Scientist: The target is a TetR family transcriptional regulator from Clostridium, possibly a single domain of it: MVDITKGEKSKGRIIECAAELFLKNGYNNTGIKEILQETQLPKGSFYYHFKSKKDLAIEVADYYKSKIGSWILRISEDKTWNDFIDNLIEDIISDAKEGNYYGCPFATIASEMAFLDPEMVQSYSMPMMNLISVFSMVLEFSGISKEQVESDAKKAFALFEGYVMYYRVTKDIEILETLREQLKNIY

The starting design is an 87-residue minibinder: HLTKKEKERIERLRYLRFLSSMAVIALAFAIPDSSPMTEELKELKKETKKLEKEFEKLEANPEDKEKEQKKLAKKLKKLIKKIRKLL

This is the structural model for those sequences.
Amino acid sequence: MVDITKGEKSKGRIIECAAELFLKNGYNNTGIKEILQETQLPKGSFYYHFKSKKDLAIEVADYYKSKIGSWILRISEDKTWNDFIDNLIEDIISDAKEGNYYGCPFATIASEMAFLDPEMVQSYSMPMMNLISVFSMVLEFSGISKEQVESDAKKAFALFEGYVMYYRVTKDIEILETLREQLKNIY
Amino acid sequence: HLTKKEKERIERLRYLRFLSSMAVIALAFAIPDSSPMTEELKELKKETKKLEKEFEKLEANPEDKEKEQKKLAKKLKKLIKKIRKLL
């Protein structure tokens, strides 16, 4: 291979394009041909990097896991629950105002595949459990008892995903402000 | 009846235990599903979980454990550095 760096850039472009299309348009509704057209890459480029659309979906899960994990850990570090929620919602509203927020990739993509492909679902569902664990730790840091944090974190995560689904359907930013208030009042 | 210095050390221990739990979570975000885990990552995962358990034990019986706490805190600092490089 004359240019290994060019191959790595092409793989990354396919992953980023697929990540957006899977979340925005649906996994089942997104074909390999569409991804190649959007990235302006030749047919052989996909199969050089990926054995299947499923293998791509697992790499997309890793992409979102790394991206969202880095973001959530950064905005939660040494923060009270209220400050963490403000950081979280302000970042989401900023993306939404630019037309760039499509919801939670883990919940959205996993729910489409929930009963069809258990291996792929696990790649998206396990990061959801890690997000709940971050909620638990921030609540504990804020003084919530160890006996209560698991219940409160699960309630907060369910509330977050439910309101984000409302936003996804309506595109109404006011829903995200309501979510902020509801999360701050979780306990 | 604990001294002020010992009370402060135990309070810091609770924070270190919290950090050890966050390190476990951070590593879970960093390890990819798309490829087999390397032996290096397997060892890092085992070490990080073991260290969290060691902090939990120390938090449960914290009195007169200054040397043990300092030893674990040094290990935690090194592990956090490694995990941050993965993210």

How does it sit?

Colleague: Every structure and outcome here is a model's prediction, untested by experiment. The binder's first helix lies across the target's helices, with F18, S21 and M22 against target M137, and F29 among target K65, G69, L73, N130, L131 and V134. The following loop hydrogen-bonds to target D62 and K65. Binder R17 and R84 form salt bridges with target E140 and E77, respectively.

Scientist: What happens with R17L and F29I together?

Colleague: Predicted affinity is far lower. These first-helix changes remove the charge that pairs with target E140 and the ring that reaches target L131 and V134. No reliable bound arrangement emerges, and this design cannot separate their effects.

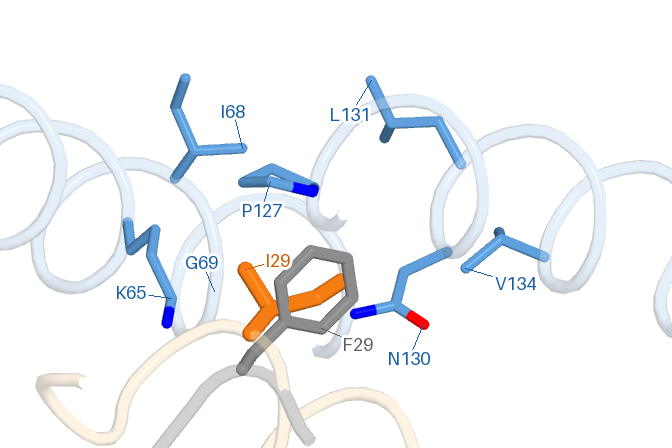
F29I near target K65, L131 and V134, with the old side chain gray, the new one orange and target residues blue. The close-ups each come from a single predicted structure, whose polar contacts are dashed; the discussion ignores those that don't recur across predictions.

Scientist: And I25T?

Colleague: It is a much poorer predicted binder. In the first helix, I25 rests against target S133, whereas threonine touches M137 instead. Binder A26 and S34 also lose contacts, although E52 and E56 gain salt bridges to target K146. A smaller, more polar side chain probably fills this spot less well.

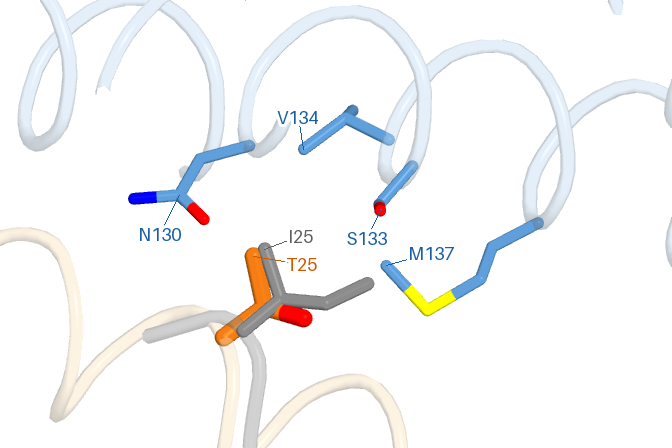
I25T beside target S133, V134 and M137.

Scientist: What about A28H with F29S?

Colleague: The pair is predicted to impair binding severely. Near the end of the first helix, A28 only grazes target K65 and N130. Histidine adds bulk there while serine removes the neighboring ring. The binder has no dependable placement, so the cause stays open.

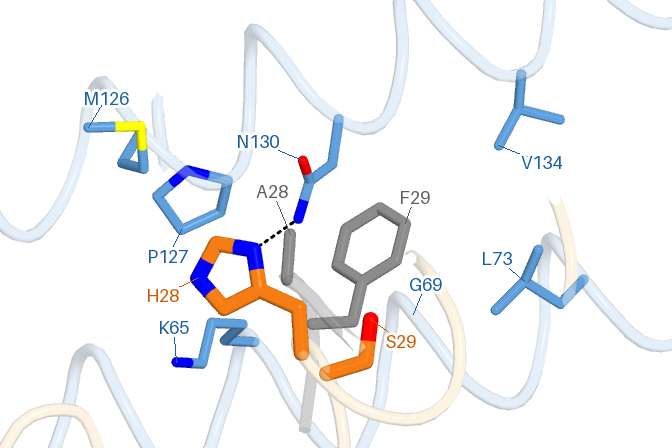
A28H and F29S near target K65, G69 and N130.

Scientist: How do R17W and F29D fare?

Colleague: Predicted affinity drops sharply, again without a trustworthy complex. Tryptophan cannot replace the salt bridge to target E140, and aspartate would bring a charge close to the nonpolar L131 and V134. Either could be costly.

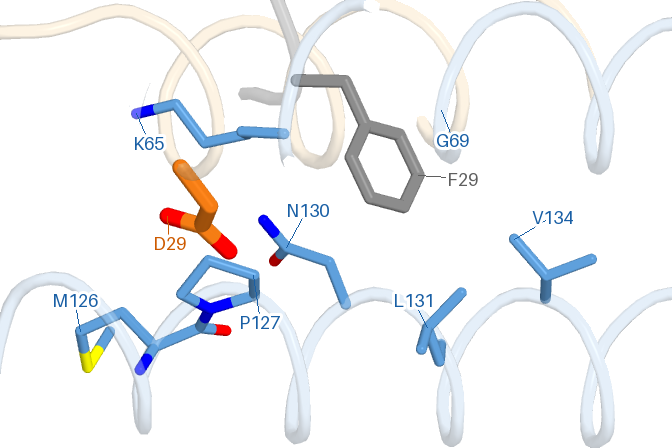
F29D overlaid on the earlier design's pose, near target K65, L131 and V134.

Scientist: What does A28M do?

Colleague: It makes a poorer predicted binder. Methionine reaches target N130, which alanine hardly meets, but binder A26, D33 and S34 lose contacts with target L73, S123 and E59, respectively. The added bulk may nudge the helix and loop out of place.

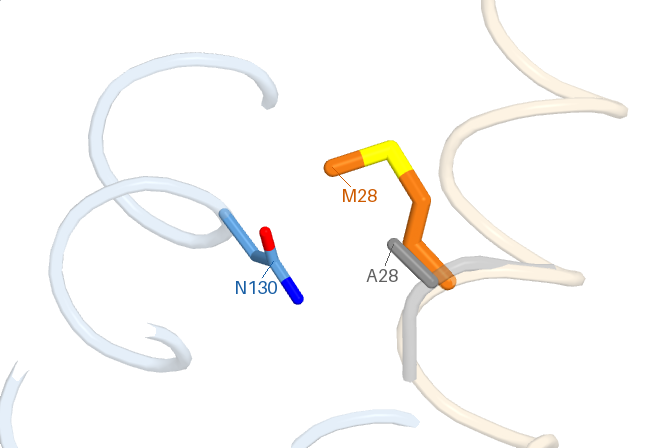
A28M beside target N130.

Scientist: And F29I alone?

Colleague: Predicted affinity is much lower. Isoleucine keeps target G69, L73 and N130 but gives up the ring's contacts with K65, L131 and V134. Being hydrophobic is evidently not sufficient here. This change is harmful even without R17L, whose own effect remains unknown.

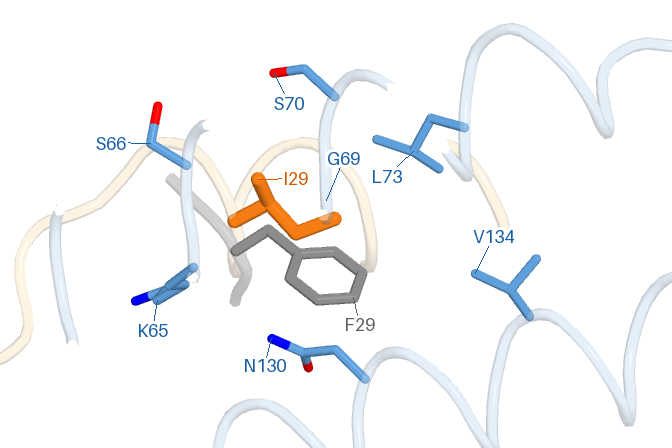
F29I among target G69, L73, N130 and V134.

Scientist: What comes of I31P with L87R?

Colleague: Predicted affinity is about the same. In the loop, proline has no backbone NH and the hydrogen bond from position 31 to target K65 disappears. At the binder's C-terminus, arginine hydrogen-bonds to target S66 and S70, where leucine makes little contact. Gain and loss may cancel, and the starting design remains the best so far.

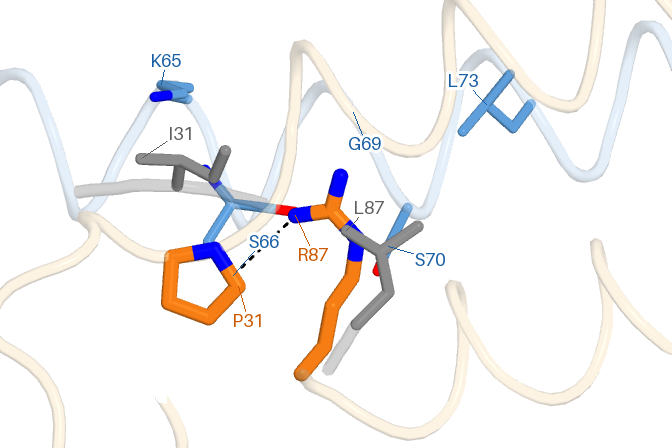
I31P and L87R near target K65, S66 and S70.

Scientist: How about F29Y?

Colleague: That is predicted to impair binding greatly. The ring still meets target K65, G69, L73 and N130, and tyrosine hydrogen-bonds to the backbone of L131. However, packing against L131 and V134 is lost, as are contacts from binder S34. Accommodating the hydroxyl may displace the ring, so a new hydrogen bond need not be a net gain.

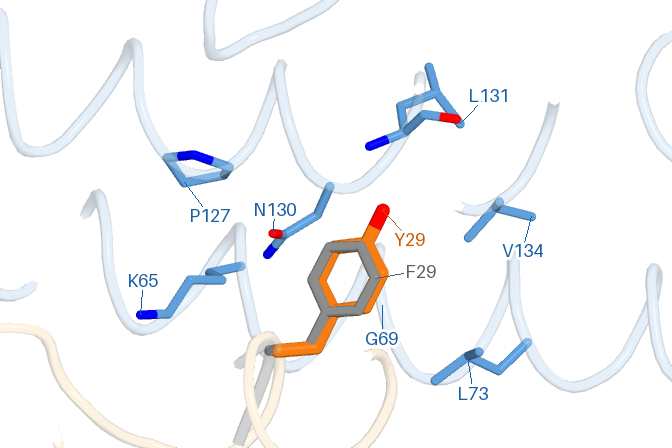
F29Y among target K65, N130, L131 and V134.

Scientist: And F29Q?

Colleague: Predicted affinity is higher, making this the best design so far. Glutamine touches target G69, L73 and N130, dropping K65, L131 and V134 just as isoleucine does. Farther along the helix, binder R14, R17 and F18 gain packing with target F141, E140 and E77, respectively. Those gains also appear with I31P and L87R without benefit, so the contacts don't really explain this result. F29Q is carried forward.

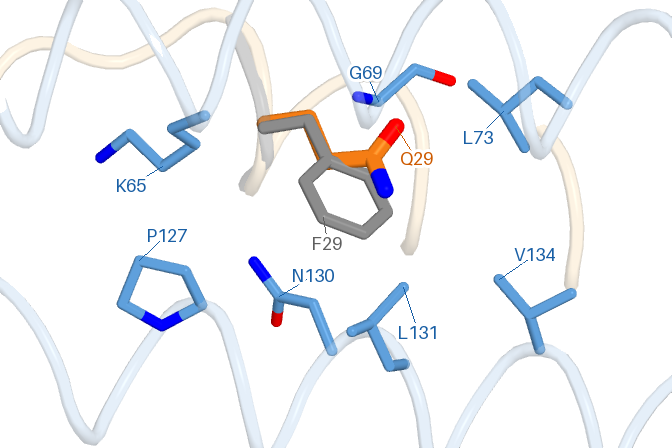
F29Q among target G69, L73 and N130.

Scientist: With that in place, what does M22A do?

Colleague: It gives a far poorer predicted binder. From the first helix, M22 spans target L73, E77 and M137. Alanine is too short to do that, and no convincing complex is found. It probably leaves a gap in the middle of the interface.

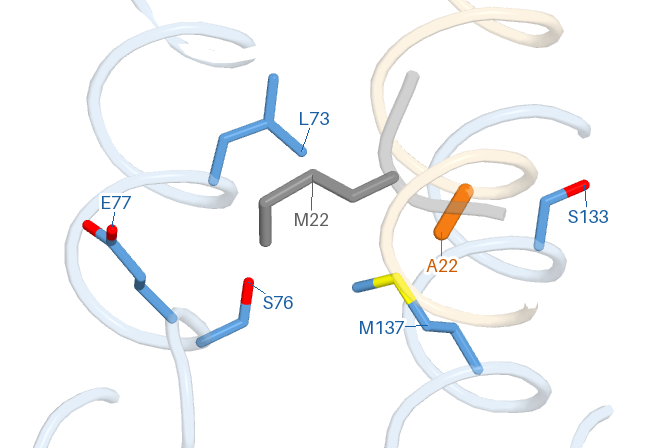
M22A overlaid on the earlier design's pose, near target L73, E77 and M137.

Scientist: What about R14L?

Colleague: Predicted affinity falls steeply. R14, earlier in the same helix, lies against target F141, and with leucine the binder's position becomes uncertain. Arginine's reach, or its charge near target E140, may matter, but the packing alone does not account for so large a loss.

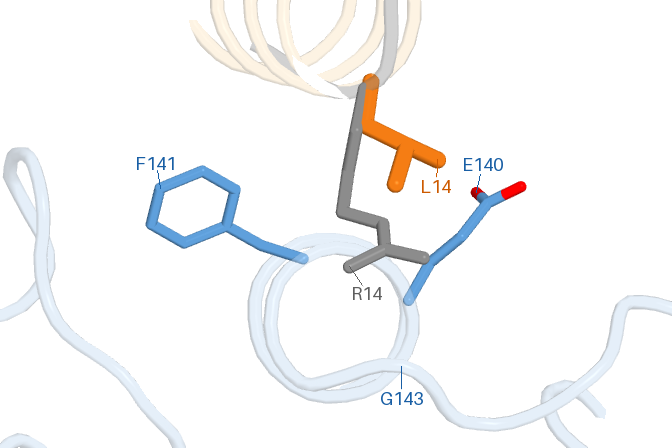
R14L overlaid on the earlier design's pose, near target E140 and F141.

Scientist: And M22I together with A26Y?

Colleague: They are predicted to impair binding substantially. Isoleucine retains methionine's partners, target L73, E77 and M137. One helical turn along, tyrosine presses against L73, which alanine only brushes, and hydrogen-bonds to E77. Binder D33 loses its hydrogen bond to target S123. Crowding is plausible, but the contacts don't settle it or single out either change.

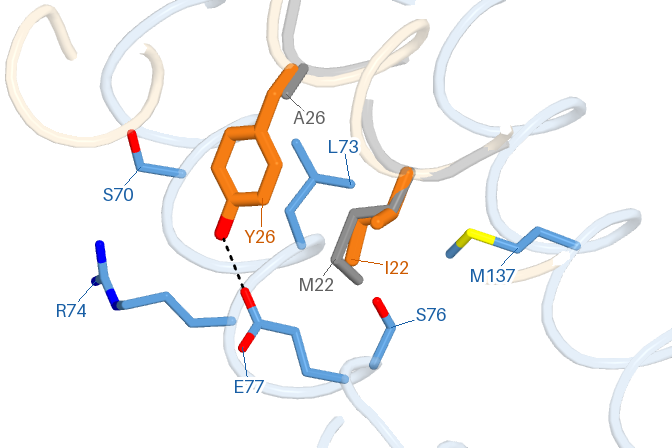
M22I and A26Y near target L73, E77 and M137.

Scientist: How does F18Y do?

Colleague: It is a poorer predicted binder. This first-helix ring keeps target D78, M137 and F141, loses E77, and gains hydrogen bonds to the backbone of S76 and D78. Meanwhile, binder Y15 loses its hydrogen bond and packing with target D78. The new hydroxyl seems to displace a neighbor's useful interaction.

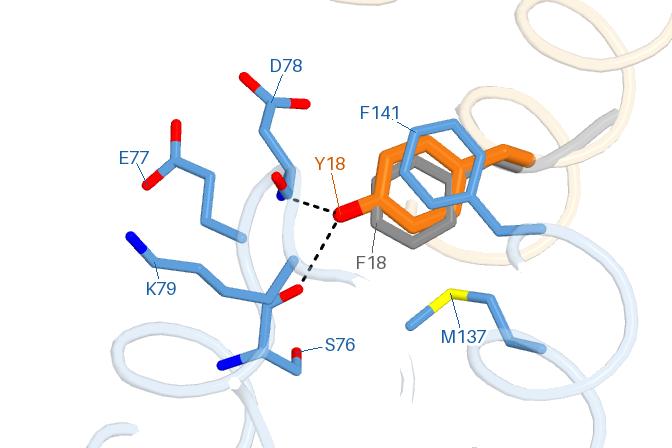
F18Y among target S76, D78, M137 and F141.

Scientist: What happens with M22R and Q29F?

Colleague: The combination is predicted to improve binding, and it becomes the best design so far. Arginine keeps methionine's packing with target L73, E77 and M137, adding a salt bridge to E77 and hydrogen bonds to S76 and the L73 backbone. Its long stem seems to cover the nonpolar surface while its charged tip reaches polar partners. The restored phenylalanine regains target K65, L131 and V134, and meets I72 in place of L73. This comparison cannot divide the credit, and both changes are kept.

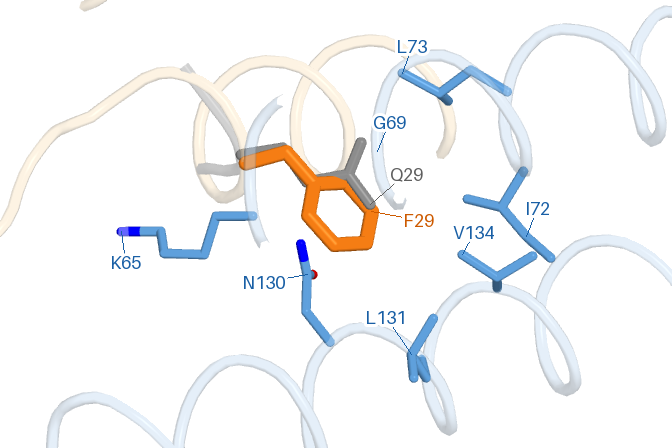
Q29F among target K65, I72, L131 and V134.

Scientist: From there, what about A26I?

Colleague: Predicted affinity is lower. Isoleucine touches target L73, as alanine already does, and finds no new partner, while binder Y15 loses packing with target D78. I would infer that extra bulk here shifts the helix slightly.

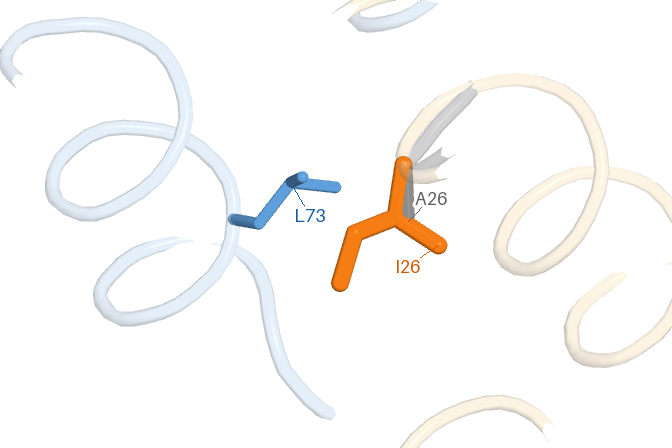
A26I beside target L73.

Scientist: And R17Q with P32G?

Colleague: Predicted affinity is essentially unchanged. Glutamine gives up the salt bridge to target E140, but replaces a likely repulsion from target K146 with a hydrogen bond. In the loop, glycine skims target D62 much as proline does, and binder D33 loses its salt bridge to target K65. The effects may offset each other, and neither change is kept.

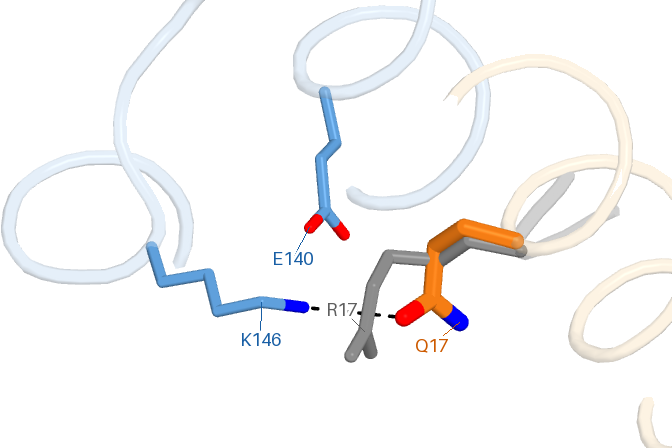
R17Q near target E140 and K146.

Scientist: What do D33N and R84L give?

Colleague: An about equally good predicted binder. In the loop, asparagine turns a like-charge encounter with target D62 into a hydrogen bond, but loses the K65 salt bridge and S123 hydrogen bond. In the third helix, leucine trades arginine's salt bridge with target E77 for packing against L73. These look like balanced exchanges, and they are not carried forward.

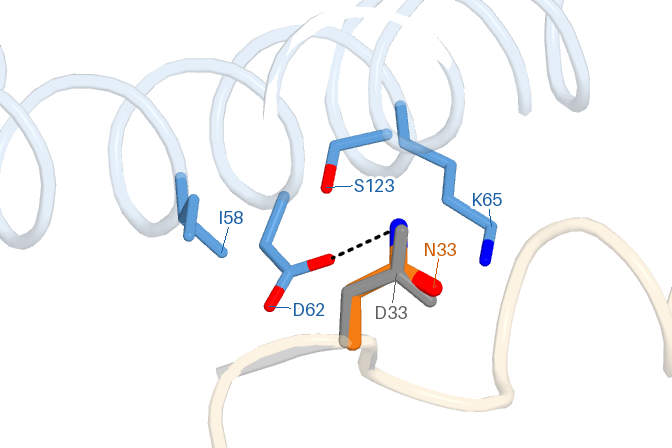
D33N near target D62, K65 and S123.

Scientist: So which design is best overall?

Colleague: The one made with M22R and Q29F: HLTKKEKERIERLRYLRFLSSRAVIALAFAIPDSSPMTEELKELKKETKKLEKEFEKLEANPEDKEKEQKKLAKKLKKLIKKIRKLL

Its modelled interface is confident, and its predicted affinity is far higher than the starting design's. Because position 29 is back to phenylalanine, M22R is the only difference, so that overall gain belongs to the arginine.

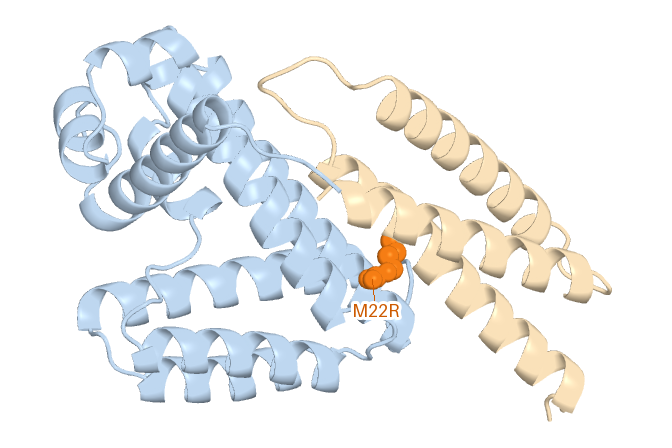
The whole final complex, with the target pale blue, the binder pale orange and the side chain that differs from the start, R22, as orange spheres.

Scientist: What does this target want from a binder?

Colleague: The predictions favor a helix lying closely along target L73, V134, M137 and F141, with a loop hydrogen-bonding to D62 and K65. Binder position 22 does best with arginine, which combines packing with polar bonds around target S76 and E77. Position 18 favors phenylalanine over tyrosine, 25 isoleucine over threonine, and 14 arginine over leucine. Position 29 is selective: phenylalanine serves in the best design, and glutamine outperforms it alongside M22 but is untested alongside R22. Binder positions 17, 31, 32, 33, 84 and 87 tolerate the particular paired changes that leave predicted affinity level.

The predictions argue against shrinking position 22 to alanine, putting isoleucine or tyrosine at 29, and enlarging the alanines at 26 and 28. They also discourage adding a hydroxyl to the ring at 18 or 29, where the new hydrogen bonds come with the loss of existing contacts.